Designing a minibinder for Staphylococcus ComK

The binder covers an exposed strand of the Staphylococcus competence protein ComK, together with the loop leading into it, a nearby strand and the protein's N-terminus. The structures and binding effects described here may be plausible, but all are computed and none is measured.

Target sequence: MKVFLESRHLSLTLQTKQAKHLLKIRKLVPIFINSDITLFPIKPQRSPIQYYINAIPITGLKSKGTQTIIYFENATYITVNAPYLFIHKKWQESLTLSHHST

Starting binder, 88 residues: MSILIAIIIRPFDEDDDDEDDEEEIEEFLENILGTDKPVEIIVIVLGKDPDLAEKLKKKFQKVFEKYKKKTGKKKKKIRVVFITEVDE

Backbone model:
Amino acid sequence: MKVFLESRHLSLTLQTKQAKHLLKIRKLVPIFINSDITLFPIKPQRSPIQYYINAIPITGLKSKGTQTIIYFENATYITVNAPYLFIHKKWQESLTLSHHST
Amino acid sequence: MSILIAIIIRPFDEDDDDEDDEEEIEEFLENILGTDKPVEIIVIVLGKDPDLAEKLKKKFQKVFEKYKKKTGKKKKKIRVVFITEVDE
């Protein structure tokens, strides 16, 4: 993630610090990249595998028991192993961060 | 129009058999089979040194190749790019 952001002239440390301050959160911090891309994590902070989803093309969410269905603007969806309220919160945090950063 | 997903892989112990991590990624990939639209996946593999990062990359590339064979030759459906980083 650090090198990926540096290739785009971004600092992971700076992006994280600014997002923490804006969103008033300490962990699982969304990453602003540009007006088309804001990435949010879906796994616990110390997971050996983390998944970041681009929030910007999301058009809706649906609860599926302990999972969440994420709908995108290209008439498609993915299903993630995370609770609906958690994904909804991360999606809204990402939209707030994107709006503030553009 | 593509869905963008970044996957960060940082195994805690290089000597451990990380079959559970491979199975988790396989399950995640199965969950995105419900789409007929392009998905772009950036896989960032963190190693404590460049040689370990490259070894881990090759290992997880095999997981994605197995998945692609399972779903047929629909290369436009999932595009995967692997990046290695040194975890400092």

The binder's first strand and the loop after it pair with the backbone of target P48, Q50, Y52 and N54. Its first helix lies over target I49 and Y51, and its third strand meets the target's N-terminus. Every edit names a binder residue, and each candidate is built on and compared with the parent sequence, the best design so far.

In the starting binder, I5 touches target I53, F12 rests on target P48, E24 bonds to target K43 and Y51, and I83 grazes target F4. Should I5W+F12W+E24D+I83V be avoided? Yes, predicted binding drops sharply. No reliable complex emerges, so contacts cannot explain the loss, though two bulky tryptophans may be hard to fit.

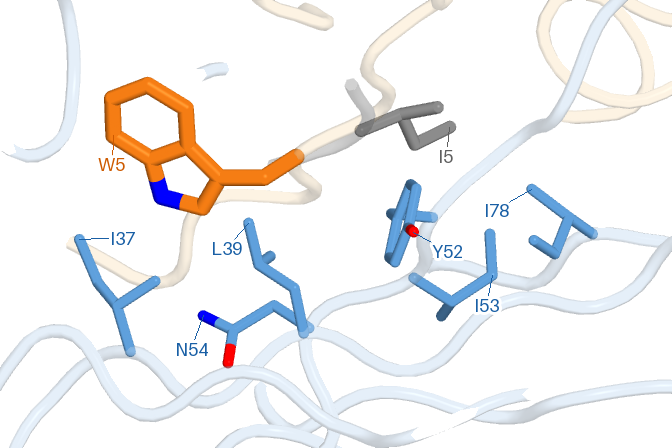
I5W beside target Y52, I53 and I78, with the old side chain gray, the new one orange and target residues blue. Only one of the repeated predictions is pictured each time, with dashes for its possible hydrogen bonds; the text goes by what most predictions agree on, which may be fewer bonds.

Binder I7 lies against target Y51 and N31 against target T79, while F12 and E24 hold the contacts just described. Does I7A+F12K+E24N+N31L improve complementarity with the target? No, predicted binding is far worse. Again the binder cannot be placed with confidence. Losing two hydrophobic side chains and the charge facing target K43 could contribute.

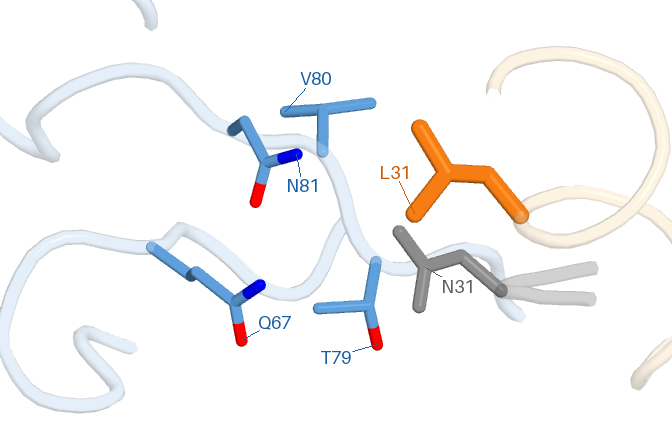
N31L near target Q67, T79 and N81.

On the binder's first helix, I25 touches target I49 and E27 hydrogen-bonds to target N81. On its strands, I44 and E85 touch target M1, and E85 also bonds to the backbone of target M1, K2 and V3. Is predicted binding increased, decreased or unchanged by I25V+E27L+I44V+E85D? Greatly decreased. Both valines keep their partners. D85 retains the backbone bonds but no longer nestles against target M1, and L27, which has no polar side-chain group, lets go of target N81. Either loss may matter.

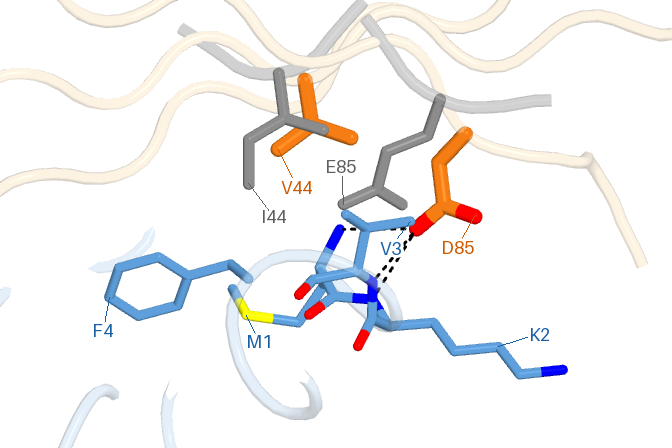
E85D and I44V with target M1, K2, V3 and F4.

Binder A6 pairs with target Y52 through its backbone alone. In the first helix, D21 and I25 touch target I49, and D18 has no lasting partner. Should A6L+D18L+D21Y+I25V be avoided? No, it boosts predicted binding, and this candidate becomes the parent sequence. L6 keeps the pairing and adds side-chain contact with target M1, L39 and Y52. Y21 spans target P48 and I49, V25 stays on target I49, and binder I9 and F60 join it there, while L18 remains unengaged. Better burial of these hydrophobic patches is the likely reason, though no single edit can be credited.

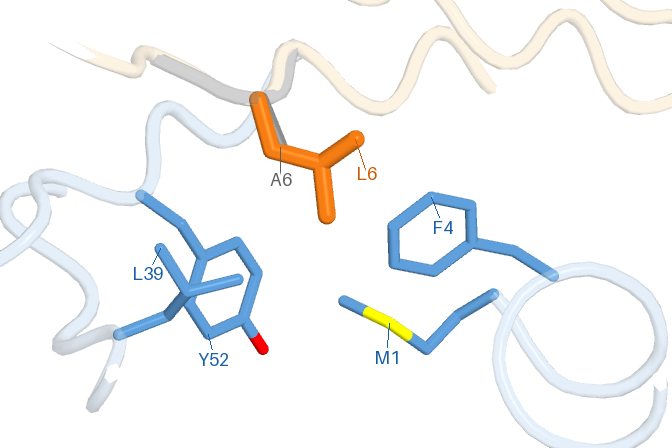
A6L among target M1, F4, L39 and Y52.

Binder R10 makes a backbone bond to target P48, loop residue P38 skims target N74, I44 now sits on target F4, and terminal E88 has no stable contact. Does R10E+P38S+I44V+E88N improve the fit? No, modelled binding worsens greatly. E10 keeps the backbone bond, but S38, V44 and N88 hold nothing on the target, and binder E85 loses contacts with target M1 and F4. The shorter valine may loosen the grip on the target's N-terminus.

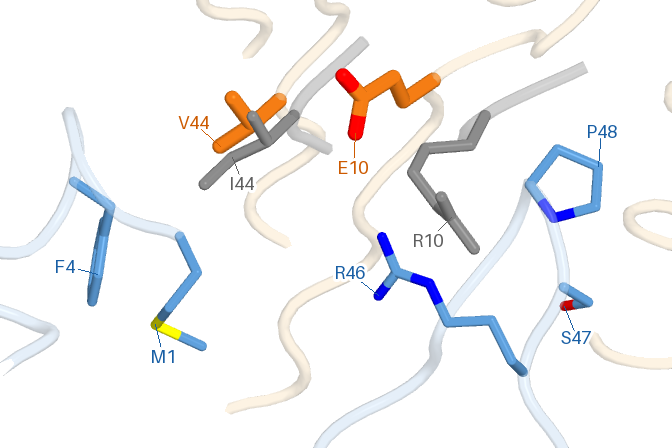
R10E and I44V with target M1, F4, S47 and P48.

In the loop after the binder's first helix, T35 touches and hydrogen-bonds to target T76, and K37 leans on target N74. Does T35S+K37A leave predicted binding increased, decreased or unchanged? Increased, and both edits join the parent sequence. S35 lies against target Y77 and bonds to its backbone, while A37 takes over the contact with target T76. Smaller side chains may let the loop settle along this target strand, although binder I3 and I5 give up some packing.

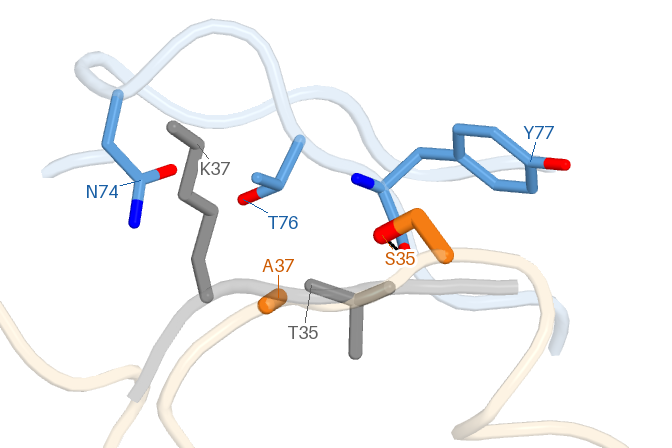
T35S and K37A beside target N74, T76 and Y77.

Binder I7 touches target Y51, I8 touches target M1 and Y52, E24 bonds to target K43 and Y51, and E85 holds the backbone of target M1 through F4. Should I7L+I8R+E24D+E85K be avoided? Yes, binding is predicted to drop. L7 stays on target Y51 and D24 keeps both polar links, but R8 leaves target M1 and Y52 and bonds to the backbone of target S47. K85 loses the backbone bonds, plausibly because lysine's side chain cannot accept hydrogen bonds from amides at the start of a helix.

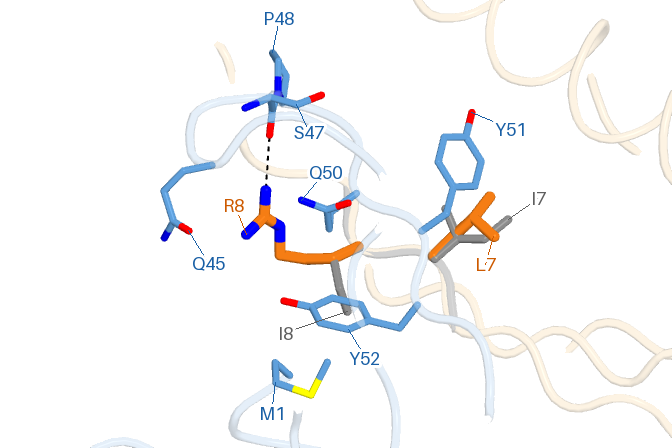
I8R and I7L with target M1, S47, Q50, Y51 and Y52.

Binder E27 bonds to target N81, and its helix neighbour F28 rests against target Y51. Does E27F+F28L improve complementarity at the interface? No, computed binding is much weaker. F27 touches target N81 without the hydrogen bond, L28 still reaches target Y51, and binder V25 slips off target I49. The missing bond, the loss of the ring at position 28, or both may be responsible.

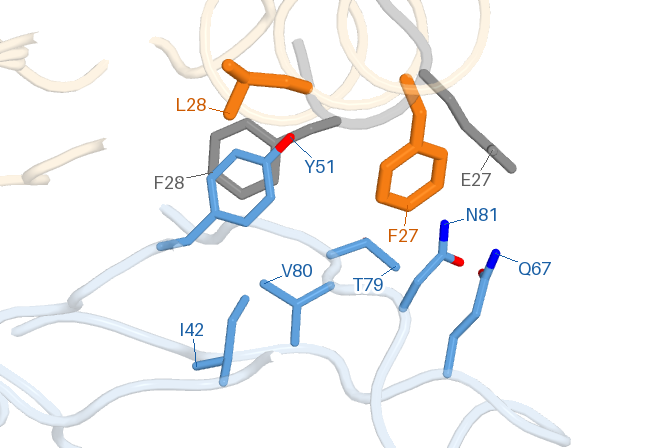
E27F and F28L near target Y51 and N81.

In the same helix, binder E22 has no regular target partner and N31 lies on target T79. How should the predicted effect of E22V+N31Q on binding be classified: increased, decreased or unchanged? Decreased. V22 stays out of the interface, Q31 only brushes target T79 and its surroundings, and binder E27 loses its bond to target N81. The longer amide may fit less neatly here.

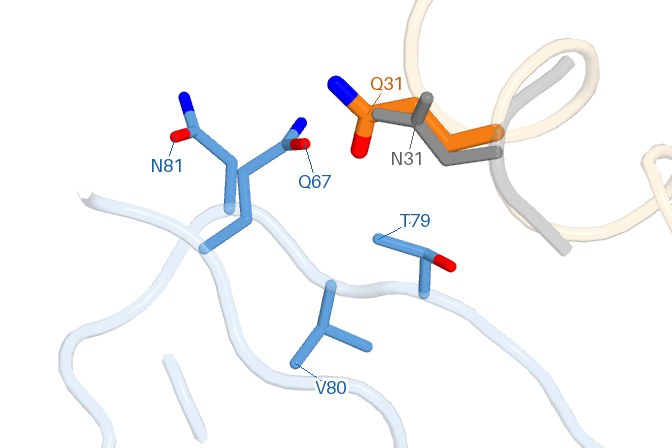
N31Q with target Q67, T79, V80 and N81.

Binder R10 both bonds to and lies against target P48, and N31 contacts target T79. Should R10E+N31Q be avoided? Yes, expected binding falls. E10 keeps only the backbone bond, Q31 again makes just glancing contact, and the bond from binder E27 to target N81 disappears. Weaker packing at either site could account for this.

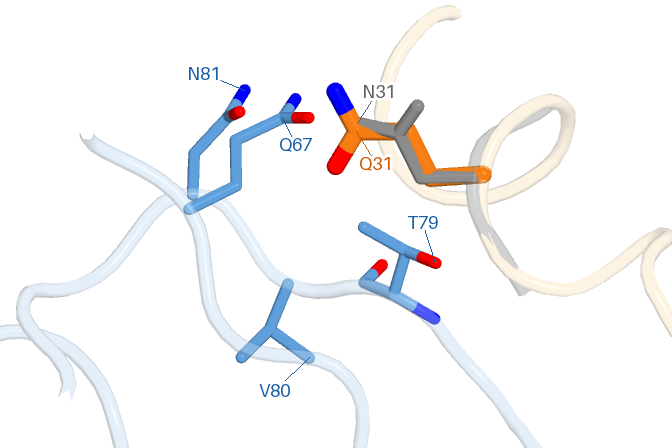
N31Q beside target T79, V80 and N81.

Binder I9, on the first strand, touches target I49, while N31 meets target T79. Does I9V+N31Q make the surfaces fit better? No, predicted binding worsens. The shorter V9 hardly reaches target I49, but this time Q31 stays on target T79. N31Q recurs in these weaker candidates, yet it is never tested alone, and losing target T79 cannot explain them all.

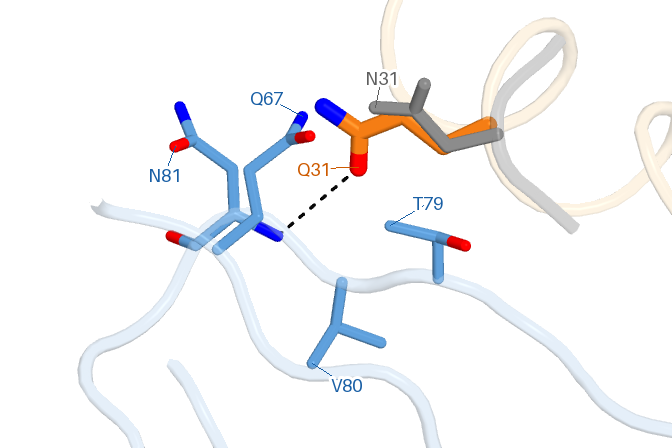
N31Q near target Q67, T79 and V80.

Binder Y21 covers target P48 and I49, and E24 forms a salt bridge with target K43 and a hydrogen bond with target Y51. With Y21M+E24V, is modelled binding increased, decreased or unchanged? Decreased by a wide margin. M21 keeps both partners, whereas V24 loses both polar links and touches target I49 instead. The missing carboxylate is a likely cause, though losing the tyrosine ring may add to it.

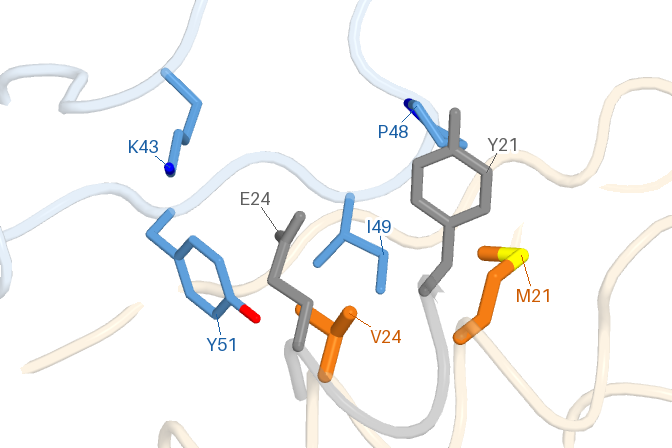
E24V and Y21M with target K43, P48, I49 and Y51.

Binder F28 contacts target Y51, and A37 contacts target T76. Should F28N+A37Q be avoided? Yes, predicted binding falls steeply. N28 touches and hydrogen-bonds to target Y51, but binder E24 loses its own hold on that tyrosine. Q37 reaches target N74 and T76. The new contacts seem a poor trade for an aromatic ring and the bond from binder E24.

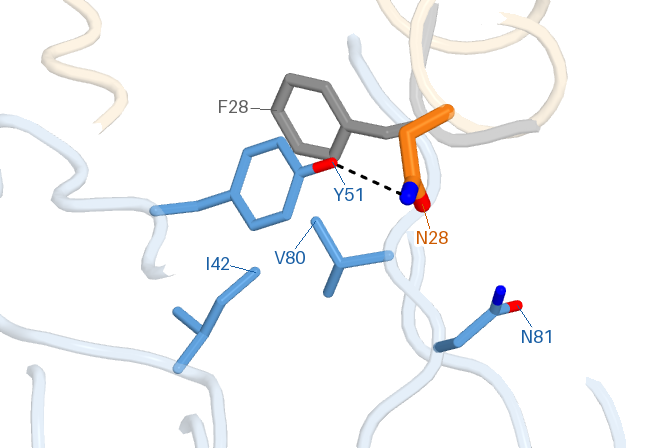
F28N near target I42, Y51 and V80.

Binder L6 sits among target M1, F4 and L39, and I83 only grazes target F4. Does L6M+I83F improve complementarity? No, predicted binding is about the same, and the parent sequence stays. M6 keeps the same neighbours and the strand pairing, which suggests that the patch accepts either mid-sized hydrophobic side chain. F83 finds no lasting contact.

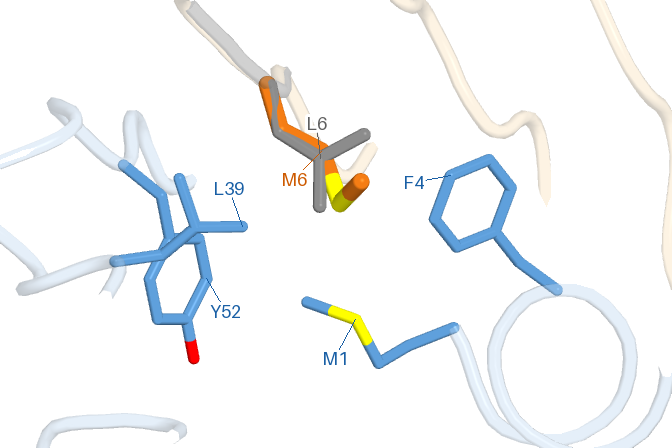
L6M among target M1, F4, L39 and Y52.

Binder L4 touches target I37, I8 touches target M1 and Y52, and R10 touches target P48; all three also pair with the target's backbone. Binder E24 bonds to target K43 and Y51. Is computed binding increased, decreased or unchanged by L4V+I8S+R10P+E24F? Severely decreased. There is no trustworthy complex to inspect, but proline lacks the backbone hydrogen used in strand pairing, valine and serine offer less surface, and phenylalanine cannot form a salt bridge.

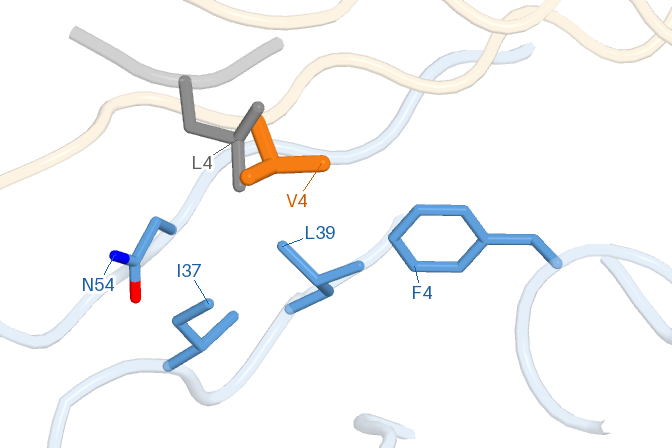
L4V near target F4, I37, L39 and N54.

Binder V25 touches target I49, and E85 bonds to the backbone of target M1 through F4. Should V25T+E85L be avoided? Yes, predicted binding drops a long way. T25 only skims target I49 and Y51, and L85 disengages from the target. Leucine's inability to cap the target's N-terminal helix probably matters, as may a polar threonine beside a hydrophobic patch.

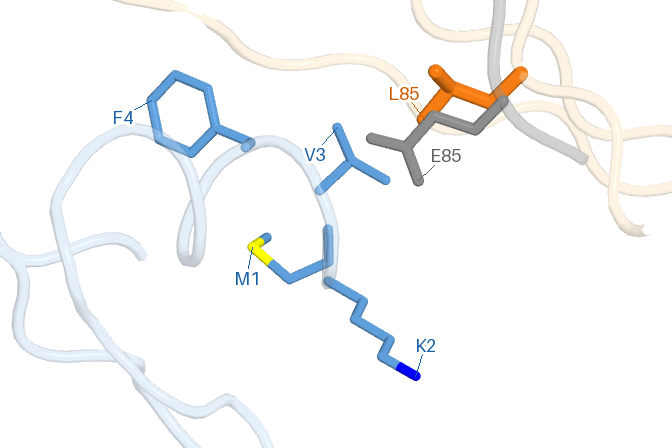
E85L with target M1, K2, V3 and F4.

The best design overall carries A6L+D18L+D21Y+I25V and T35S+K37A. It is predicted to bind better than the starting binder, and its interface is modelled with confidence.

Final sequence: MSILILIIIRPFDEDDDLEDYEEEVEEFLENILGSDAPVEIIVIVLGKDPDLAEKLKKKFQKVFEKYKKKTGKKKKKIRVVFITEVDE

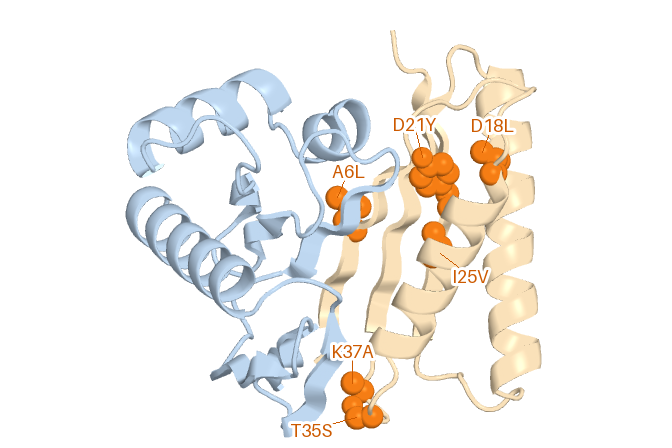
The final complex, with the target pale blue, the binder pale orange and side chains that differ from the start as orange spheres.

The predictions favor a binder whose positions 4, 6, 8 and 10 pair with the target's exposed backbone, with hydrophobic side chains along that strand and leucine or methionine at 6 facing target M1, F4 and L39. They favor covering target P48, I49 and Y51 with nonpolar or aromatic residues, here binder I7, I9, Y21, V25 and F28, and placing small residues at binder 35 and 37 beside target T76 and Y77.

The favored polar contacts come from three binder glutamates: E24 for target K43 and Y51, E27 for target N81, and E85 for the target's N-terminal backbone. Candidates predicted to bind less well replace these glutamates, put polar residues at binder 8, 25 or 28, shorten binder I9 or I44, or replace binder R10 or N31. Because every edit is tested in combination, these preferences for individual positions remain inferences.